Reading substitutions in a minibinder against a metal-dependent transcriptional regulator

The target is a metal-dependent transcriptional regulator from Micrococcaceae, possibly a single domain of it: MTTSEEDYLKALYALSEWDSHPIGTGELADQLGLSPASVTAMVRKLAAKHLVDFVPRGAISLSQSGRAAALNVVRRHRLLETFLSRELGYGWDEVHDEAERLEHTVSERFINALDERLGFPRSDPHGDAIPDAHGEHRPNQATRLDHF

The starting design is a 73-residue minibinder: QRRISFYGFYRRVRGDRDVRGITPADIRVPPSPVREHPEDYLAMTEELIRRVRSERFREALRRFREYILRLLQ

The two are predicted to dock like this:
């Protein structure tokens, strides 16, 4: 699976993490900062690999295997952010970009070693839940910005 | 009917990405990280207040800032 494919699966997961809803190519393009044409082409490729499904009105959902792959990338990303913050002194606003650079290249052994070193953290520096090694995920509670 | 994390929205605004159509109701704020890192959330919120173009958004952000300031007391 390519770096680009992993970014797409992670984005699809992130868009539905707090509240399930149909995801269109426009919403995915906005999330990724890419053109709608590029997004459409990649979504078709992912569908051919059985990583995503089209649902009514052309919306996109993760397949079961696509969700498992997405959670694996999300776990790598959120563990890396936690390590960078706790152990390497990265600022809260700096960890995301570095984790993005690293998440596609680190091995499962490396990530599992980080997980253990950090004490199997449940949340990253932004409060997002970290999937465990088995893909189990417990979404954090969240409040709408307009409810404060 | 978007659902966007507070940090995700901050990154979009900071990166000059298109945020038209996003409303305060679309933004999700996890309460535990705000309590653990109120100064970081304050800094992000103040930057957002300066950058957003919508008064509806700015007002929602000001109320959130008041919440954070109470945590800092």
């Amino acid at each position: 699976m390519t770096t680009s494919e992993e970014d797409y699966l992670k984005a699809l997961y992130a868009l539905s993490e707090w509240d399930s809803h149909p995801i269109g190519t426009g919403e995915l393009a906005d999330q990724l900062g890419l053109s709608p044409a590029s997004v459409t082409a990649m979504v078709r490729k992912l569908a051919a690999k059985h990583l995503v499904d089209f649902v009514p009105r052309g919306a996109i959902s993760l397949s079961q295997s696509g969700r498992a792959a997405a959670l694996n990338v999300v776990r790598r990303h959120r563990l890396l952010e936690t390590f960078l913050s706790r152990e390497l002194g990265y600022g809260w606003d700096e960890v995301h970009d570095e984790a993005e650079r690293l998440e596609h290249t680190v091995s499962e052994r490396f990530i599992n070693a980080l997980d253990e070193r950090l004490g199997f953290p449940r949340s990253d520096p932004h409060g997002d839940a970290i999937p465990d090694a088995h893909g189990e995920h417990r979404p954090n509670q969240a409040t709408r910005l307009d409810h404060f | 009917q978007r659902r966007i994390s507070f940090y995700g929205f901050y990154r979009r605004v900071r990166g000059d990405r298109d945020v038209r159509g996003i409303t305060p109701a679309d933004i999700r704020v996890p309460p535990s990280p705000v309590r653990e890192h109120p100064e970081d959330y304050l800094a992000m919120t103040e930057e957002l207040i300066r950058r957003v173009r919508s008064e509806r958004f700015r007002e929602a952000l000001r109320r959130f800032r008041e919440y954070i300031l109470r945590l800092l007391q």

The site spans the target's loop at Trp18, a patch around Trp92, His96 and His126, and the C-terminal stretch from Ala142 to Phe148, with which the binder's strand pairs. All structures and binding effects here are computed estimates that only experiments could confirm. Substitutions are made in the binder, and each candidate is built from and compared with the incumbent, the best design so far.

1. Problem: Does A60L, in helix 4, compromise predicted binding relative to the incumbent? Solution: Yes, and it is dropped. Ala60 only grazes the target's Leu145, and with leucine the complex has no reliable pose. The larger side chain may crowd this spot, though that cannot be checked without a pose.

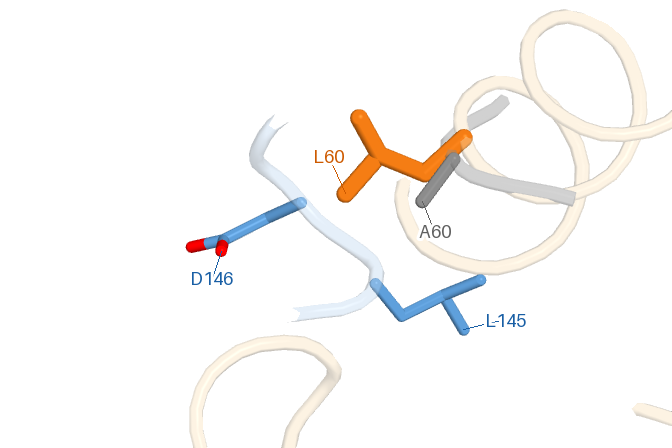
A60L is overlaid on the earlier pose near target Leu145 and Asp146, with the old side chain gray, the new one orange and target residues blue. In every panel, a dashed line is a polar contact in that particular model; the discussion ignores those that don't recur across predictions.

2. Problem: Say whether F6W in helix 1, with P33Q in helix 2, hurts or helps predicted binding. Solution: Neither, so the incumbent stays. Trp6 rests on the target's Leu145 as Phe6 does. Pro33 lies against target His126 and Gly127, whereas Gln33 merely brushes Asp124, Pro125 and Gly127. The binder's Pro31 gains contact with target Ala142 and Thr143, perhaps offsetting that loss.

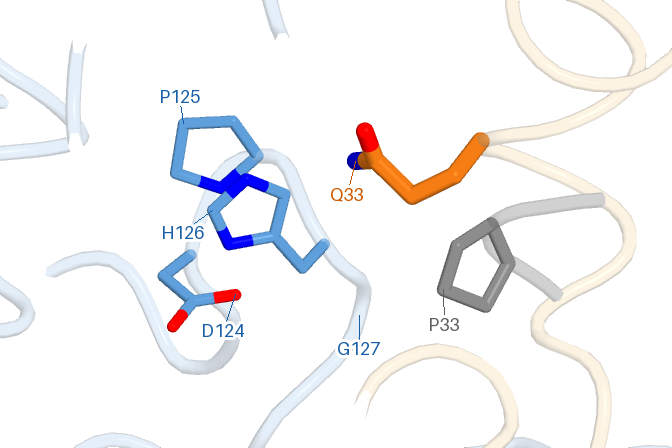
P33Q is shown with target Asp124, Pro125, His126 and Gly127.

3. Problem: Would Y7R in helix 1, with M44A in helix 3, tighten or loosen the modelled grip? Solution: Neither, likely, and both are set aside. Tyr7 packs against the target's Trp92, His96 and His126. Arg7 leaves Trp92 but forms salt bridges with target Glu81 and Asp128 and hydrogen bonds with both histidines. Ala44 still touches Trp92, as Met44 does, while binder Phe6 loses target Leu145. The new polar bonds may only repay the lost packing and the cost of shedding water.

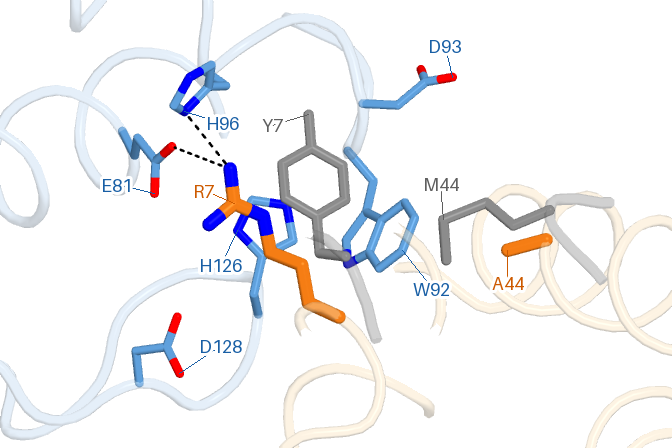
Y7R and M44A are shown with target Glu81, Trp92, Asp93, His96, His126 and Asp128.

4. Problem: Describe how the R11F variant, altered in helix 1, is expected to bind compared with the incumbent. Solution: More weakly, so Arg11 stays. Arginine both lies against the target's His96 and hydrogen-bonds to it, while the phenylalanine variant finds no dependable pose. A ring cannot supply that bond and probably suits the acidic surroundings poorly.

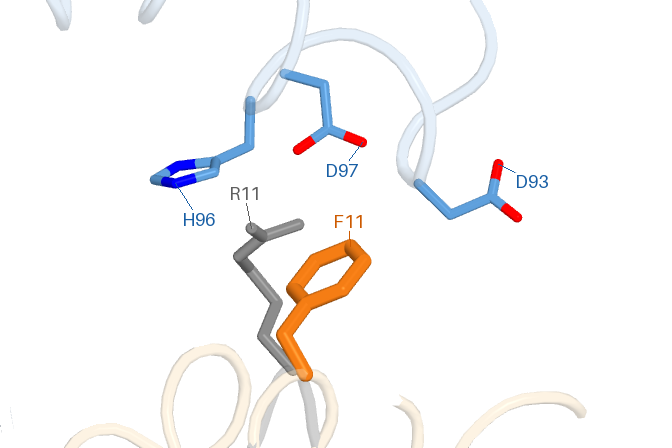
R11F is overlaid on the earlier pose beside target Asp93, His96 and Asp97.

5. Problem: Does V29I, in the strand, compromise predicted binding? Solution: No, it roughly matches the incumbent, which remains. Both residues make a backbone hydrogen bond with the target's Thr143 and pack against Leu145 and Phe148, as suits branched, strand-friendly side chains. Target Leu145 gains binder Pro24 and Ala60 as neighbors but loses Phe6.

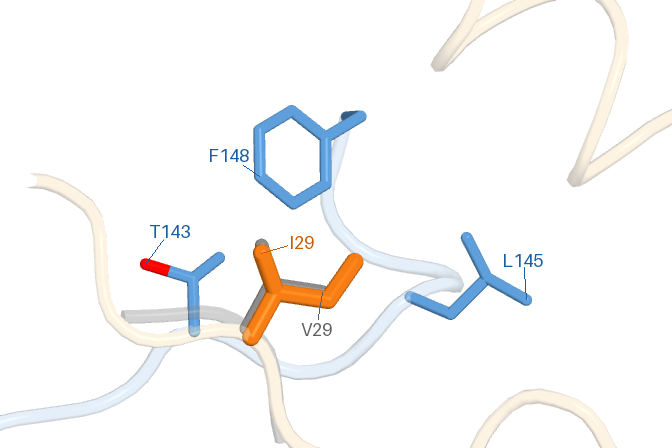
V29I is shown with target Thr143, Leu145 and Phe148.

6. Problem: Say whether R3P and I4Q in the N-terminal loop, with Y41F in helix 3, hurt or help predicted binding. Solution: They help, and all three are carried forward. Pro3 keeps the contacts of Arg3 with the target's Trp18 and Asp19, and Gln4 skims Trp18 where Ile4 has no lasting partner. Position 41 trades packing on target Trp92 for light contact with His126 and Gly127. Binder Arg12 gains a salt bridge with target Asp30, while Phe6 loses Leu145. Proline may steady the loop, but no single substitution can be credited.

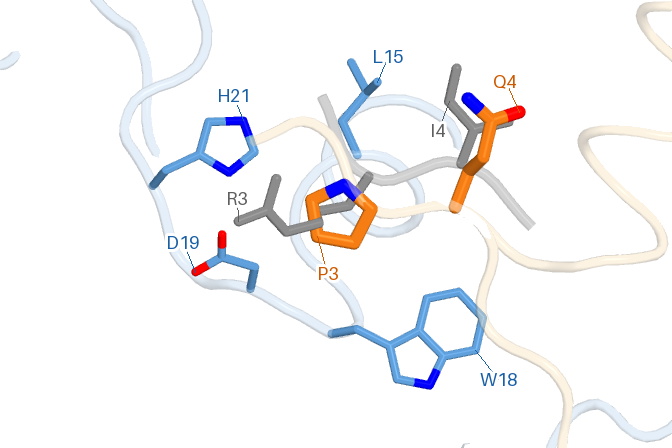
R3P and I4Q are shown with target Leu15, Trp18, Asp19 and His21.

7. Problem: Would P3Y and S5L in the N-terminal loop, with D40L in helix 3, tighten or loosen the modelled grip? Solution: Loosen it, so none is kept. In the incumbent, Pro3 and Ser5 sit against the target's Trp18, and Asp40 against Trp92. The candidate has no trustworthy pose, leaving the cause unclear. Greasier side chains beside tryptophans do not guarantee a better fit.

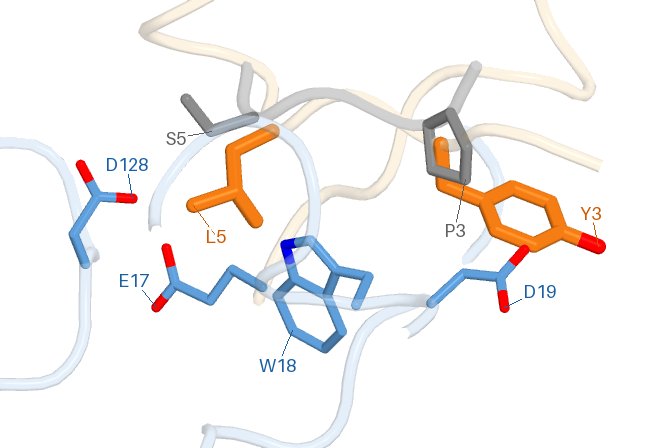
S5L and P3Y are shown with target Glu17, Trp18, Asp19 and Asp128.

8. Problem: Describe how the P31V variant, altered where the strand enters helix 2, is expected to bind. Solution: Much more tightly, and it becomes the incumbent. Val31 keeps proline's packing on the target's Ala142 and adds a backbone hydrogen bond with Gln141. Proline has no amide hydrogen to donate, so replacing it plausibly lets the strand pairing extend. Binder Ala60 also settles against target Leu145.

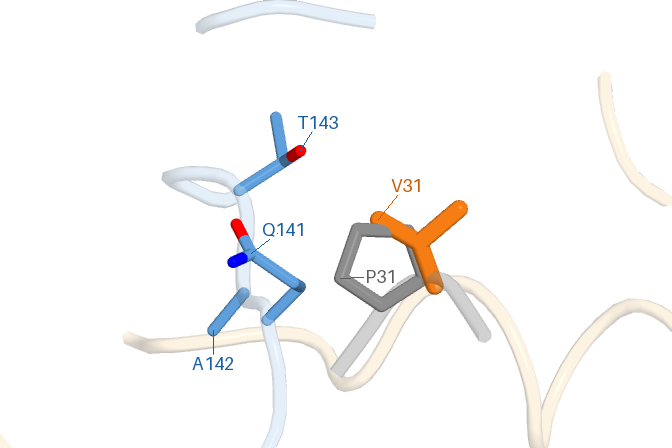
P31V is shown with target Gln141, Ala142 and Thr143.

9. Problem: Do the loop substitutions P3Y, R17E and D18R compromise predicted binding? Solution: Yes, and they are discarded. Tyr3 retains contact with the target's Trp18 and Asp19, and binder position 18 has no steady partner either way. Arg17 hydrogen-bonds to the backbone of target Asp30 and Gln31, which Glu17 hardly reaches, and the salt bridge from binder Arg12 to Asp30 disappears. Repulsion between Glu17 and Asp30 is a reasonable suspect, but is not isolated.

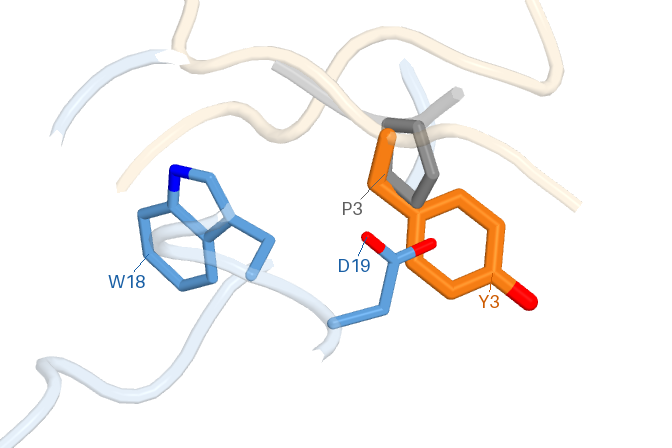
P3Y is shown with target Trp18 and Asp19.

10. Problem: Say whether P30N, in the strand, hurts or helps predicted binding. Solution: It hurts greatly, so Pro30 stays. Proline packs against the target's Gly127. Asn30 does too, adding contact with Asn140 and hydrogen bonds to Ser123 and the Gly127 backbone. However, binder Val31 loses its bond to target Gln141 and shifts from Ala142 to Phe148, while binder Val29 loses Leu145. Proline's rigidity seems to position its neighbors, which apparently matters more than the added bonds.

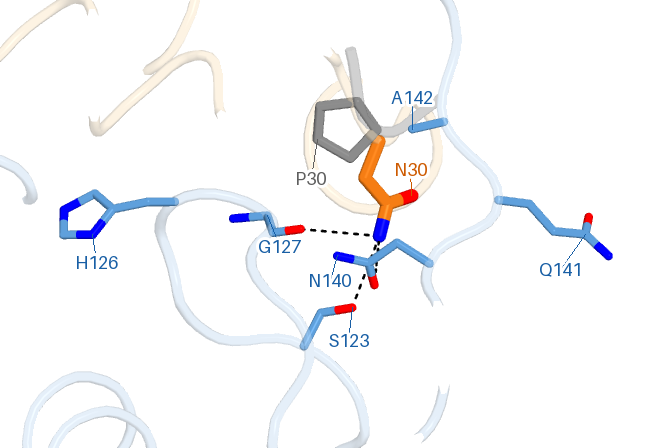
P30N is shown with target Ser123, His126, Gly127, Asn140, Gln141 and Ala142.

11. Problem: Would M44K, in helix 3, tighten or loosen the modelled grip? Solution: Loosen it a great deal, and it is rejected. Lys44 keeps methionine's contact with the target's Trp92 and adds a salt bridge with Asp93. Yet binder Tyr10 and Ala43 come away from Trp92, although Tyr7 moves onto it. Since alanine was tolerated in candidate 3 alongside Y7R, the likely trouble is a charge disturbing this nonpolar cluster.

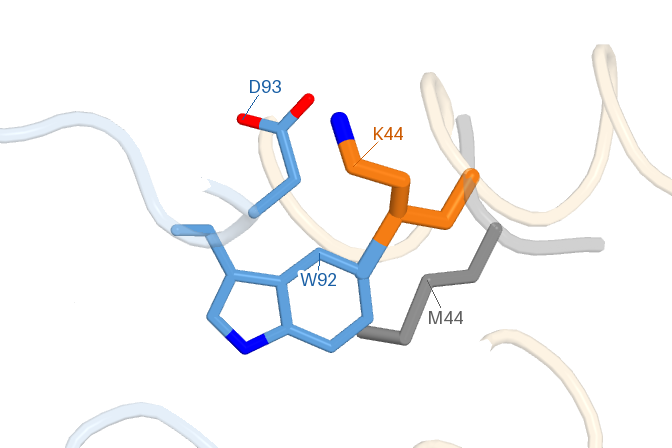
M44K is shown with target Trp92 and Asp93.

12. Problem: Describe how the P24R variant, altered in the loop before the strand, is expected to bind. Solution: More weakly, so Pro24 is retained. Proline nestles against the target's Leu145 and Asp146, which arginine scarcely contacts despite the available negative charge. Binder Arg63 gains a hydrogen bond to the target's Phe148 backbone, but Arg12 and Arg17 lose bonds to target Asp30. Proline may hold this loop in a useful shape.

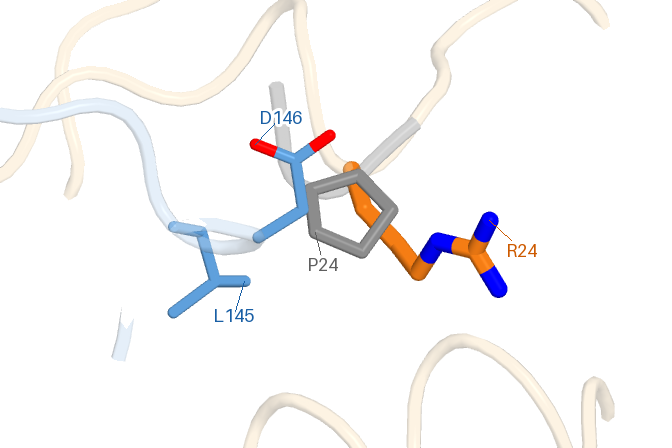
P24R is shown with target Leu145 and Asp146.

13. Problem: Does Q1R, at the N-terminus, compromise predicted binding? Solution: No, it is about level, and the incumbent stands. Neither side chain has a lasting contact with the target, so the added charge presumably has little to act on.

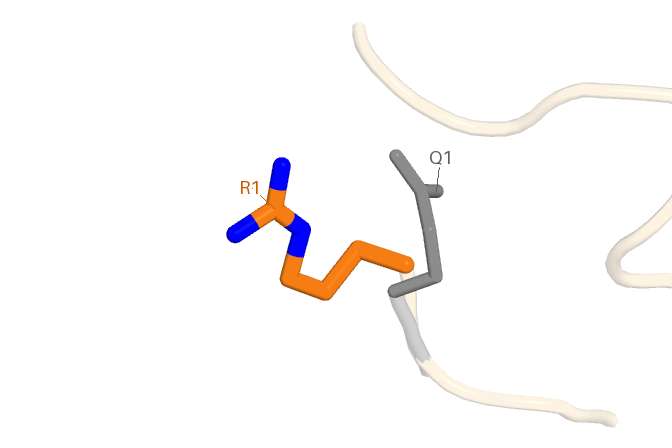
Q1R is shown with no target residue near enough to draw.

14. Problem: Say whether R2H, in the N-terminal loop, hurts or helps predicted binding. Solution: It helps and is carried forward. Arg2 packs against the target's His21 and hydrogen-bonds to it, whereas His2 keeps only the packing. The contacts do not explain the gain, though a compact ring may cost less to immobilize than a long arginine.

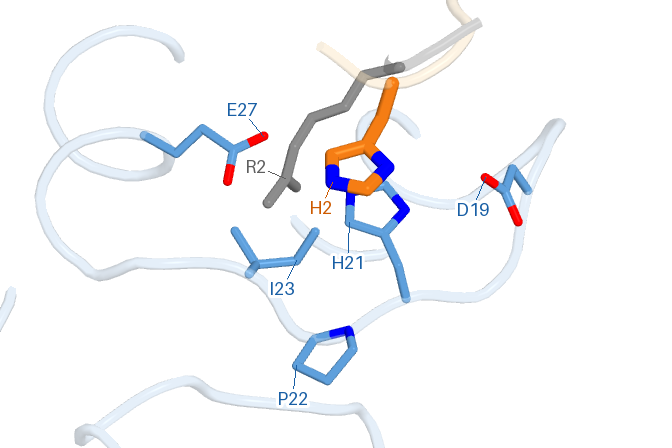
R2H is shown with target Asp19, His21, Pro22, Ile23 and Glu27.

15. Problem: Would R14K in helix 1, with V29I in the strand, tighten or loosen the modelled grip? Solution: Tighten it, and both are adopted. Neither Arg14 nor Lys14 holds a steady target contact here, and Ile29 repeats valine's contacts with the target's Thr143, Leu145 and Phe148, so the gain is unexplained. V29I alone was neutral in candidate 5, but the design has since changed, so the credit cannot be assigned.

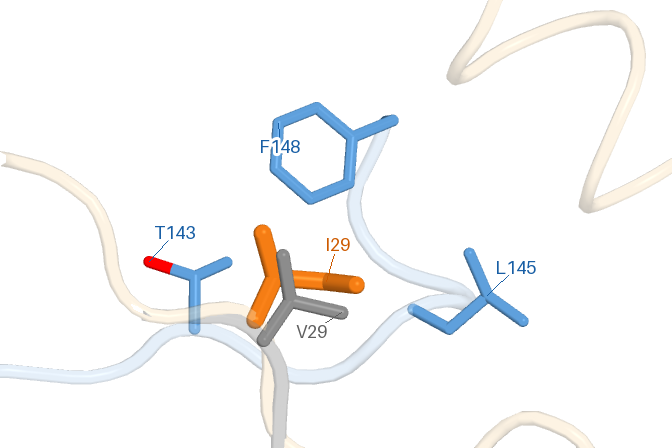
V29I is shown with target Thr143, Leu145 and Phe148.

16. Problem: Describe how the R28Q variant, altered in the strand, is expected to bind. Solution: About as well as the incumbent, so Arg28 remains. Arginine packs against the target's Trp18, Ala142 and Arg144, while glutamine keeps only Trp18. Removing a positive charge near Arg144 may balance the lost packing.

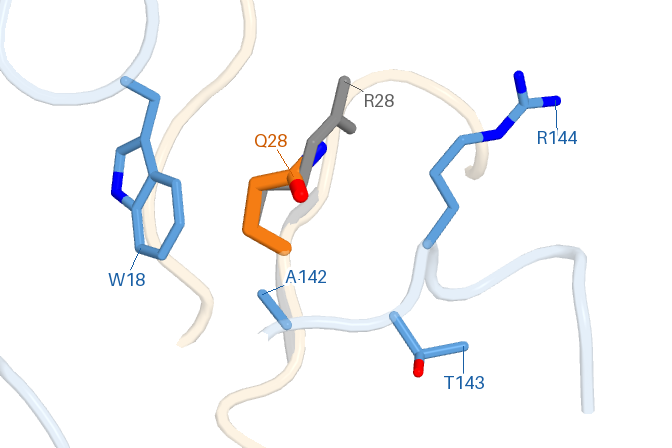
R28Q is shown with target Trp18, Ala142, Thr143 and Arg144.

The best design overall is candidate 15, carrying R2H, R3P, I4Q, R14K, V29I, P31V and Y41F. It is predicted to bind far better than the starting design, with a confidently modelled interface: QHPQSFYGFYRRVKGDRDVRGITPADIRIPVSPVREHPEDFLAMTEELIRRVRSERFREALRRFREYILRLLQ

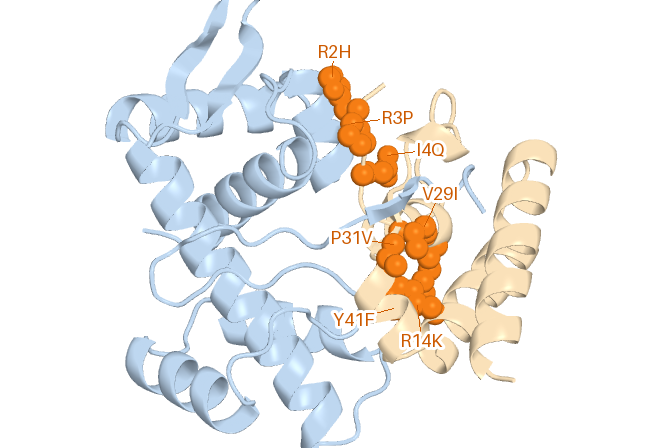
The final complex is shown with the target pale blue, the binder pale orange and side chains that differ from the start as orange spheres.

The predictions favor backbone pairing of binder Ile27, Ile29 and Val31 with target Leu145, Thr143 and Gln141, supported by proline at binder positions 24 and 30 but not 31. They favor nonpolar cover for target Leu145 and Phe148 from binder Ile27, Ile29, Phe57, Leu61, Phe64 and Tyr67, with position 60 kept small. Target Trp92 appears to prefer an uncharged residue at binder position 44, flanked by Tyr10 and Ala43.

At the edges, the predictions favor binder Arg11 against target His96, Arg12 and Arg17 near target Asp30, and His2 and Pro3 against target His21 and Trp18. They argue against new hydrogen bonds or salt bridges that come at the expense of the strand pairing or the packing around target Trp92.